# A nanobody against a Bacteroidales DUF4286 protein

The binder covers a surface where a helical stretch lies beside the edge of a β-sheet on its target, a DUF4286 domain-containing protein from Bacteroidales. Charged side chains line the helical side, and nonpolar ones fill the seam between helix and sheet. All structures and outcomes here are computed predictions, and none comes from an assay.

Target sequence: MIVYNTTFHAHNDAVERFLEWLRAEYIPKATVDGRLSEPRLTLVLNAEESDGRNYSLQFRASDVDTLRAWYEEVGDDLVEEMAKRFGHQVAGFSTLLEEVDL

Starting nanobody (VHH): QVQLVESGGGLVQAGGSLRLSCAASERTIFIKGMGWFRQAPGKEREFVAAIKWKDNSTDYADSVKGRFTISRDNNKNTISLQMNSLKPEDTAVYYCAAIIGEPFRGGGVDELHWGQGTQVTVSS

Numbering runs sequentially along each chain, without an antibody scheme, and CDR1 to CDR3 are the nanobody's binding loops. Every mutation is in the binder. Each variant is made from and compared with the parent sequence, the best design so far.

## The CDR3 and CDR1 contacts

Does p.Gly106Asp undermine what the parent sequence already does well?

Result: No, it is predicted to build on it, and the mutation is carried forward. In CDR3, Gly106 has no steady contact, whereas Asp106 rests against target His88 and hydrogen-bonds to it. A side chain here may add contact surface or restrain a loop that glycine leaves flexible.

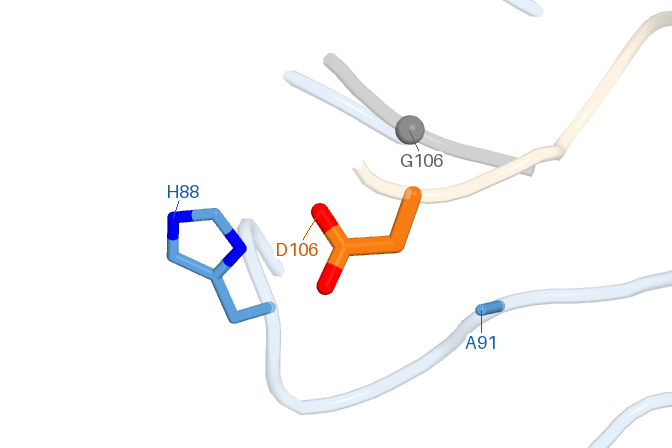
The p.Gly106Asp site, with the old residue in gray, the new side chain in orange, and target His88 and Ala91 in blue. Dashes in these pictures mark polar contacts in a single prediction; the text goes by what most predictions agree on, which may be fewer bonds.

Does p.Phe30Trp make the nanobody bind better?

Result: No, predicted binding stays about the same, and the parent sequence stands. Either ring at this CDR1 position lies against target Tyr71 and Ser94. Elsewhere, binder Asp106 gains contact with target Ala91, while binder Glu102 lets go of target Phe93 and Ser94.

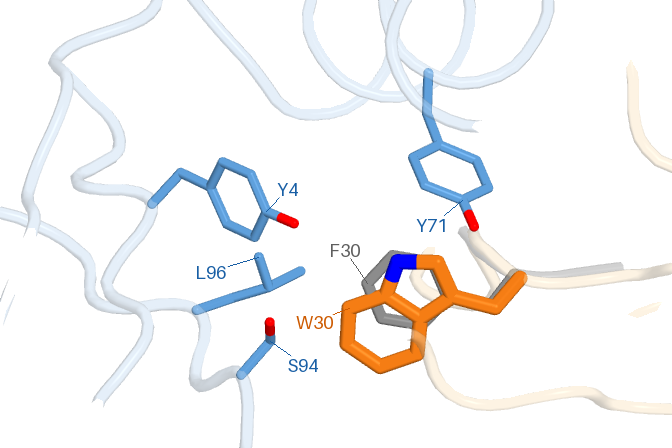
The p.Phe30Trp site with target Tyr4, Tyr71, Ser94 and Leu96.

Do p.Ile29Val, p.Phe30Tyr and p.Phe104Val together make this a weaker binder?

Result: Yes, it is predicted to be far weaker, and the variant is dropped. In the parent sequence, binder Ile29 meets target Arg68, Tyr71 and Leu96, binder Phe30 meets target Tyr71 and Ser94, and binder Phe104 fills a nonpolar pocket. The variant cannot be placed reliably on the target, and no single mutation can be blamed.

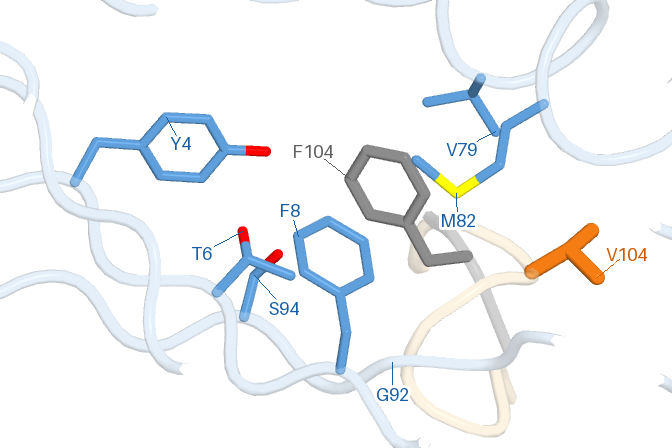
The p.Phe104Val site, with the variant laid onto the earlier design's pose, near target Phe8, Val79, Met82 and Gly92.

What is the best estimate: does p.Phe104Val alone strengthen, weaken or preserve binding?

Result: It weakens predicted binding and is not kept. In CDR3, Phe104 nestles among target Thr6, Phe8, Tyr26, Val79, Met82 and Gly92, with a backbone hydrogen bond to the last. The valine variant has no dependable modelled position. Valine is nonpolar too, but probably too short to fill this pocket.

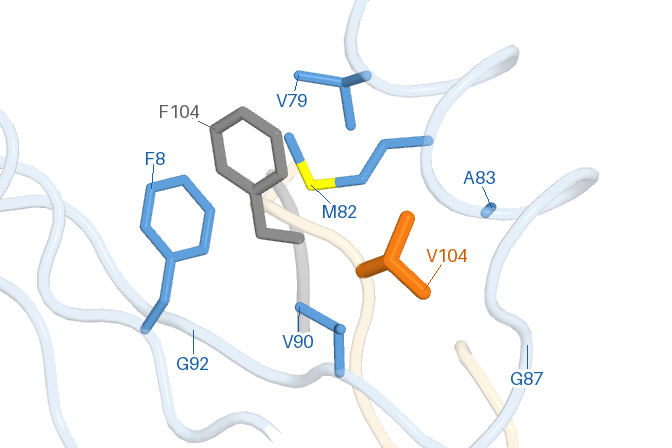
The p.Phe104Val site with target Phe8, Val79, Met82 and Gly92.

## Around target Glu72 and His88

Is the variant with p.Trp53Leu, p.Glu102Lys and p.Glu111Asp an upgrade or a downgrade?

Result: Neither; it is a predicted sideways move and is not kept. In CDR2, Trp53 leans on and hydrogen-bonds to target Glu72, which Leu53 only grazes. In CDR3, Lys102 loses the glutamate's contacts with target Phe93 and Ser94, and position 111 has no steady partner either way. Binder Asn77 gains a hydrogen bond to target Arg68, so gains and losses may offset each other.

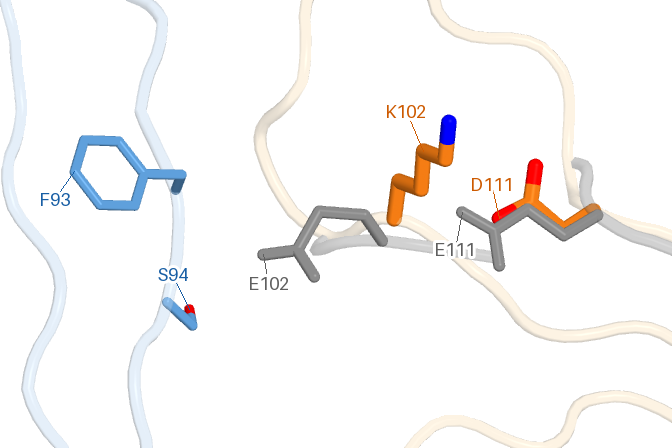
The p.Glu102Lys and p.Glu111Asp sites with target Phe93 and Ser94.

Does p.Asp106His undermine what the parent sequence does well?

Result: No, it is predicted to keep pace, and Asp106 stays. Histidine still touches target His88 but trades the hydrogen bond to it for bonds to the backbone of target Gly87 and Val90. It also reaches target Ala91, while binder Glu102 loses its strand contacts.

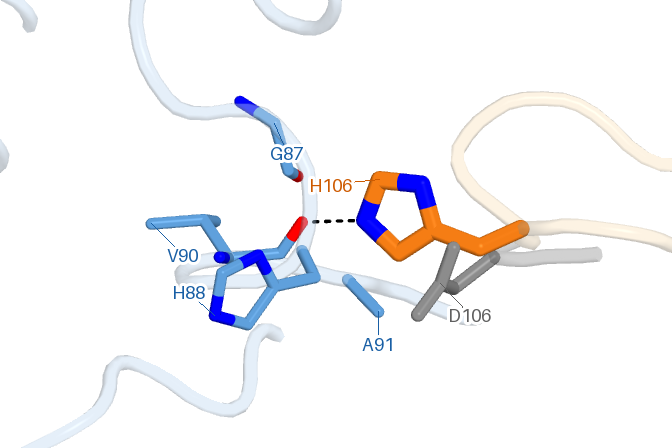
The p.Asp106His site with target Gly87, His88, Val90 and Ala91.

Does p.Asp106Glu improve binding?

Result: No, computed binding is about the same, so Asp106 remains. Glutamate gives up target His88 and lies against target Ala91. Since aspartate, histidine and glutamate fare alike, replacing glycine probably matters more than any particular hydrogen bond.

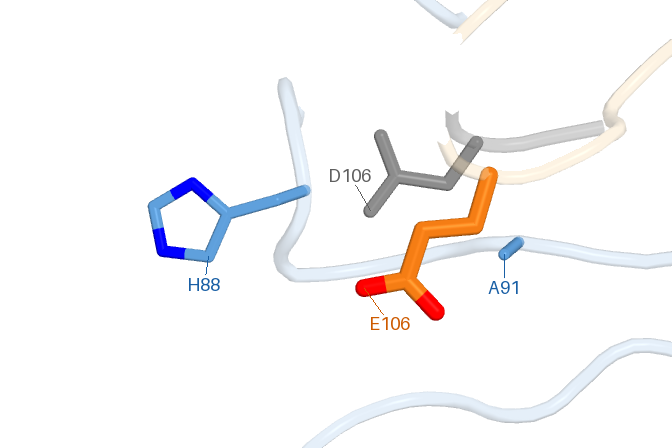
The p.Asp106Glu site with target His88 and Ala91.

Does p.Trp53Met make this a weaker binder?

Result: No, it is predicted to be a stronger one, and the variant becomes the parent sequence. Met53 stays against target Glu72 without tryptophan's hydrogen bond. Among other shifts, binder Asn75 gains a backbone hydrogen bond to target Arg68, and binder Lys54 loses salt bridges to target Asp76 and Glu80. A flexible side chain may fit more easily, but these mixed changes do not clearly explain the gain.

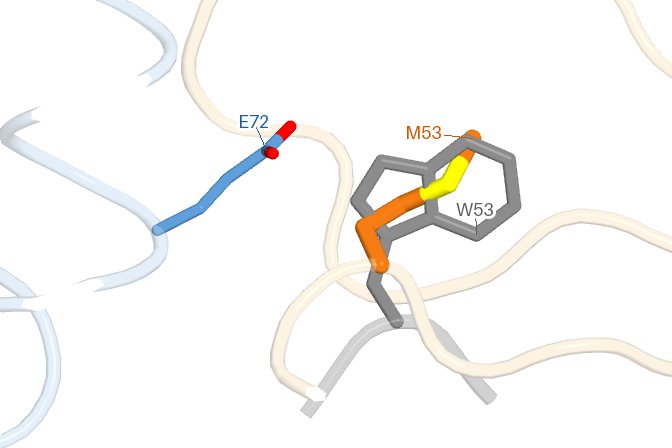
The p.Trp53Met site with target Glu72.

## The helical face and the neighbouring strand

By the best estimate, does p.Lys32Ile strengthen, weaken or preserve binding?

Result: It greatly weakens predicted binding and is discarded. In CDR1, Lys32 only brushes target Asp76, and Ile32 has no steady contact, so the contacts do not explain a loss this large. Lysine's positive charge may suit this acidic part of the helix, or branched isoleucine may disturb the loop.

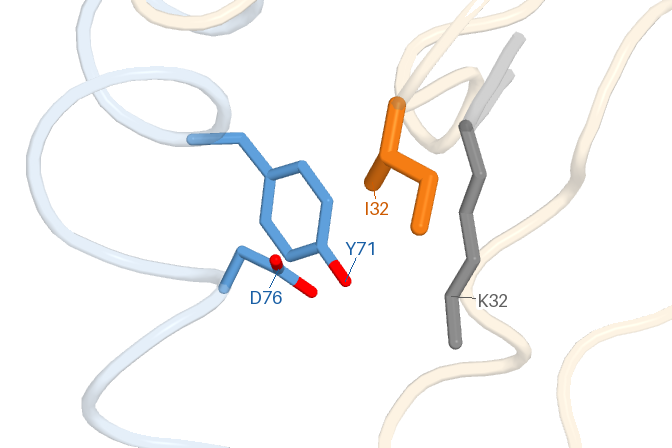
The p.Lys32Ile site with target Tyr71 and Asp76.

Is the p.Phe104Ser variant an upgrade or a downgrade?

Result: It is a large predicted downgrade, and Phe104 stays. Serine merely skims target Val90, Ala91 and Gly92, losing both the ring's pocket contacts and the backbone hydrogen bond. As with valine, a small side chain probably leaves the pocket unfilled, and serine is polar as well.

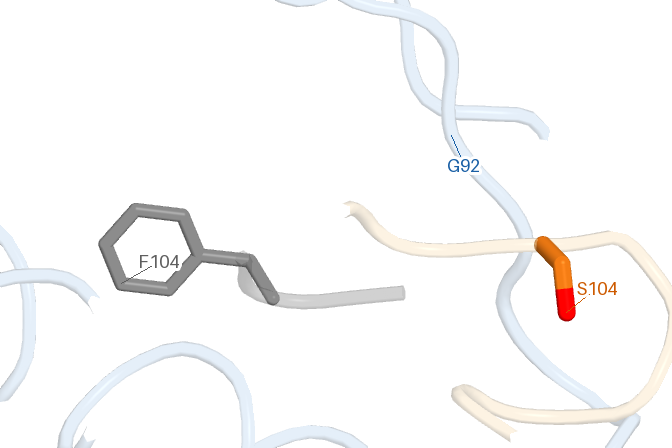
The p.Phe104Ser site, with the old binder laid onto the new pose, beside target Gly92.

Does p.Thr28Glu undermine the parent sequence's hold on the target?

Result: No, it builds on it in the prediction and is carried forward. Both threonine and glutamate at this CDR1 position make only glancing contact with target Arg68. Attraction between opposite charges is plausible, but no new contact accounts for the gain.

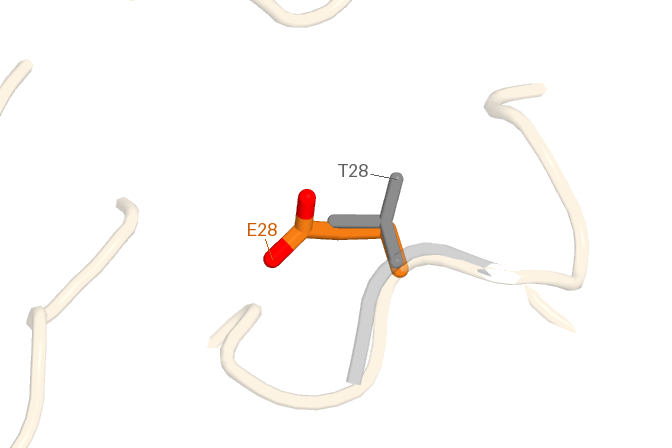
The p.Thr28Glu site, with no target residue close enough to be drawn.

Do p.Glu26Asp, p.Ile29Thr and p.Pro103Arg together make the nanobody bind better?

Result: No, it is predicted to bind far worse, and the parent sequence stands. Binder Asp26 keeps a backbone hydrogen bond to target Arg68 but loses the salt bridge. Binder Thr29, more polar than isoleucine, loses target Leu67. In CDR3, Arg103 meets target Phe93 in place of proline's partners, target Tyr71 and Val79. Any of these could contribute to the loss.

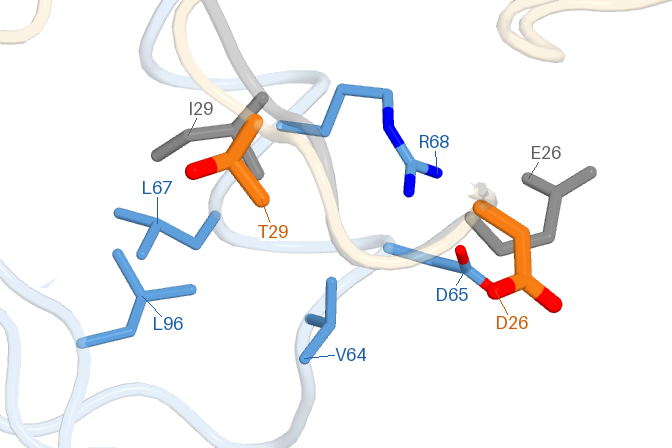
The p.Ile29Thr and p.Glu26Asp sites with target Asp65, Leu67, Arg68 and Leu96.

Does p.Pro103Glu make this a weaker binder?

Result: Yes, it is predicted to be weaker, and the variant is set aside. Glutamate also exchanges target Tyr71 and Val79 for Phe93, and binder Phe104 loses target Thr6. Binder Arg27 and Lys32 gain salt bridges to target Glu98 and Asp76, respectively. These apparently fail to offset the losses, which may include proline's stiffening of the loop.

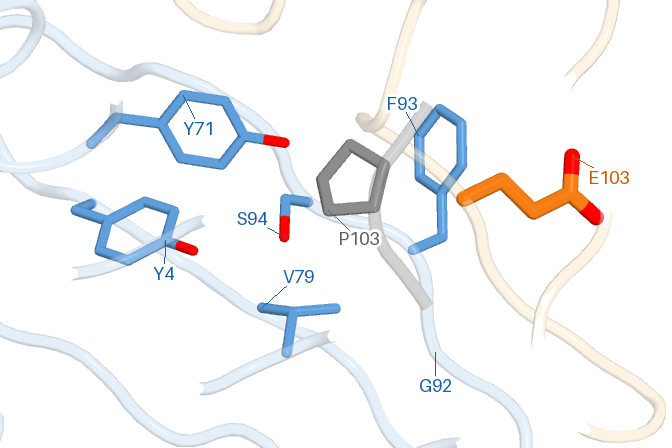
The p.Pro103Glu site with target Tyr71, Val79 and Phe93.

What is the best estimate for p.Ile29Val, p.Glu102Asn and p.Pro103Glu together: do they strengthen, weaken or preserve binding?

Result: They strengthen predicted binding, and all three enter the parent sequence. Binder Val29 keeps isoleucine's contacts with target Leu67, Arg68 and Leu96. Binder Glu102 has no steady partner at this stage, whereas Asn102 forms a backbone-to-backbone hydrogen bond with target Ser94. Binder Glu103 again moves to target Phe93, and the salt bridges from binder Arg27 and Lys32 reappear.

Because p.Pro103Glu alone is unfavorable, one or both companions appear to outweigh or reverse its cost. Better pairing with the target strand is a possible reason, though neither companion is tested alone.

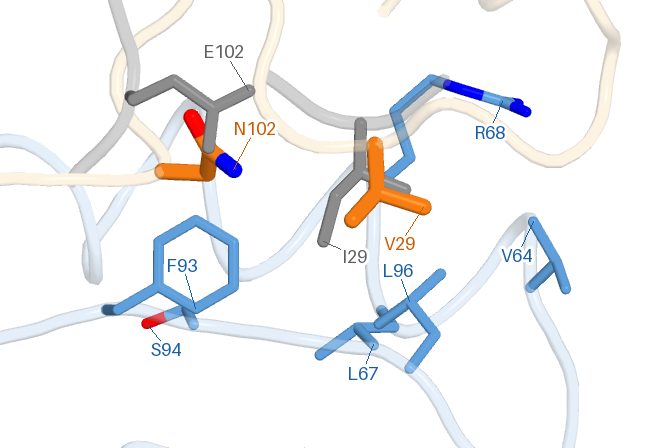
The p.Ile29Val and p.Glu102Asn sites with target Leu67, Arg68, Phe93, Ser94 and Leu96.

## The seam between helix and sheet

Is the variant with p.Arg27Tyr, p.Lys32Arg and p.Phe104Arg an upgrade or a downgrade?

Result: It is a large computed downgrade and is dropped. Binder Tyr27 touches target Val64 but loses arginine's salt bridge to target Glu98. Binder Arg32 keeps the bridge to target Asp76 without lysine's packing against target Tyr71 and Asp76. Binder Arg104 loses the ring's pocket contacts and just grazes target Val79. A charged group probably suits that pocket poorly, although the three effects cannot be separated.

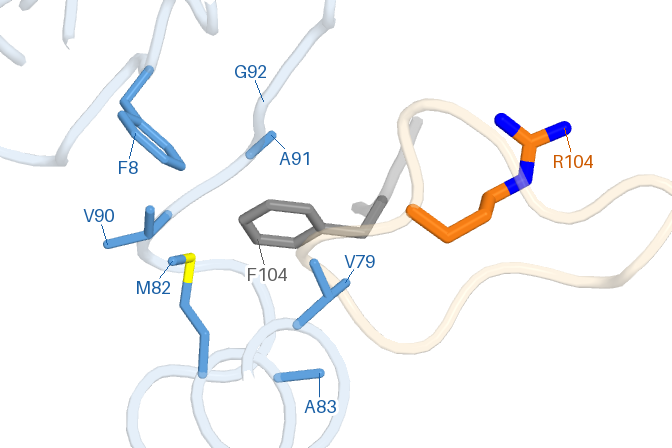
The p.Phe104Arg site with target Phe8, Val79, Met82 and Gly92.

Does p.Phe30Trp undermine what the current parent sequence does well?

Result: No, it is again predicted to keep pace, and Phe30 stays. Tryptophan retains target Tyr4, Tyr71, Ser94 and Leu96 and adds Thr95, while binder Glu28 loses a backbone hydrogen bond to target Arg68. The site seems to accept a larger ring without rewarding it.

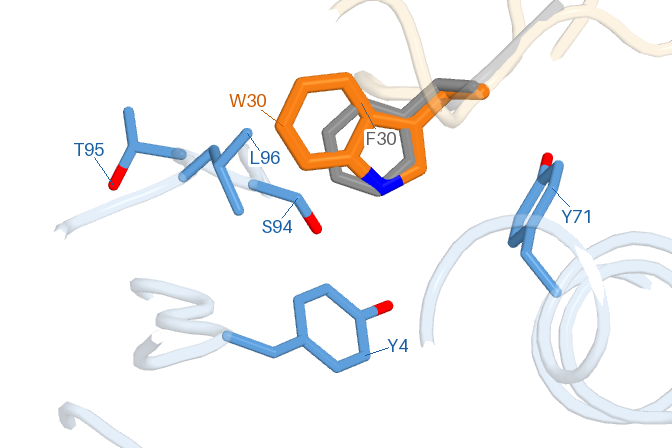
The p.Phe30Trp site with target Tyr4, Tyr71, Ser94, Thr95 and Leu96.

Does p.Phe30Asn make the nanobody bind better?

Result: No, predicted binding is far worse, and the mutation is not kept. Phenylalanine covers target Tyr4, Tyr71, Ser94 and Leu96, while the asparagine variant yields no trustworthy arrangement of the complex. Since tryptophan is tolerated, this patch probably needs a broad, largely nonpolar side chain.

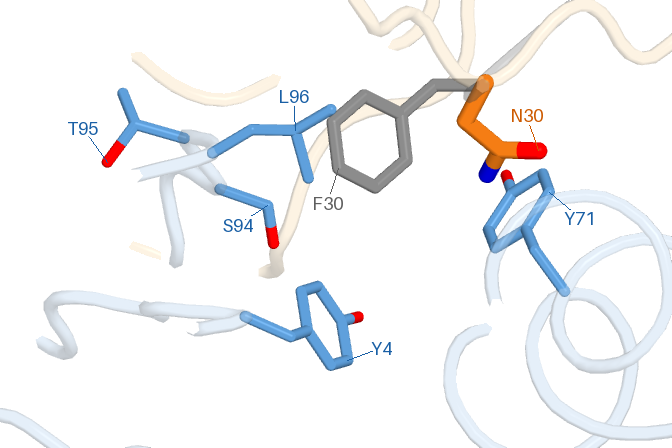
The p.Phe30Asn site, with the variant laid onto the earlier design's pose, near target Tyr4, Tyr71, Ser94 and Leu96.

## The whole interface

The best design carries p.Thr28Glu, p.Ile29Val, p.Trp53Met, p.Glu102Asn, p.Pro103Glu and p.Gly106Asp. It is predicted to bind far better than the starting nanobody, and its interface is modelled with confidence.

Final sequence: QVQLVESGGGLVQAGGSLRLSCAASEREVFIKGMGWFRQAPGKEREFVAAIKMKDNSTDYADSVKGRFTISRDNNKNTISLQMNSLKPEDTAVYYCAAIIGNEFRDGGVDELHWGQGTQVTVSS

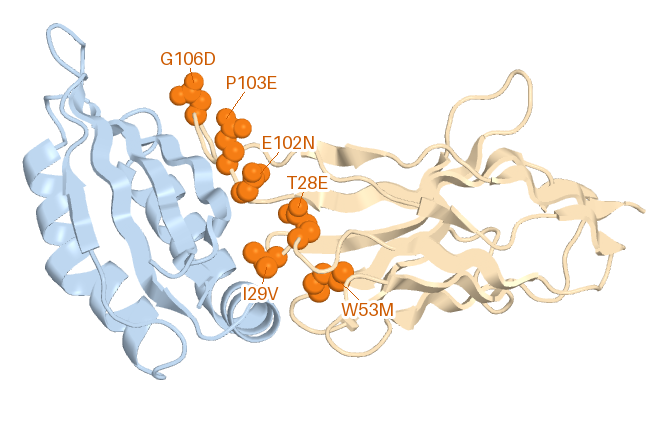
The final complex, with the target in pale blue, the binder in pale orange, and side chains that differ from the start as orange spheres.

The predictions favor two aromatic anchors on the binder. Phe104 fills the pocket around target Phe8, Val79 and Met82, and phenylalanine or tryptophan at position 30 covers the patch around target Tyr71 and Ser94. Beside them, nonpolar binder Val29 meets target Leu67 and Leu96, and the backbones of binder Asn102 and Phe104 pair with the target strand.

Around this core, the predictions favor complementary charges: binder Lys32 and Lys54 facing target Asp76 and Asp77, binder Arg27 facing target Glu98, and binder glutamates near target Arg68. They also prefer methionine at binder position 53 and a polar side chain over glycine at 106. Glutamate at 103 is favored only in the combination with binder Val29 and Asn102.

The changes to avoid, by these predictions, are small or charged side chains at binder position 104, a small polar one at 30, isoleucine at 32, and p.Pro103Glu on its own.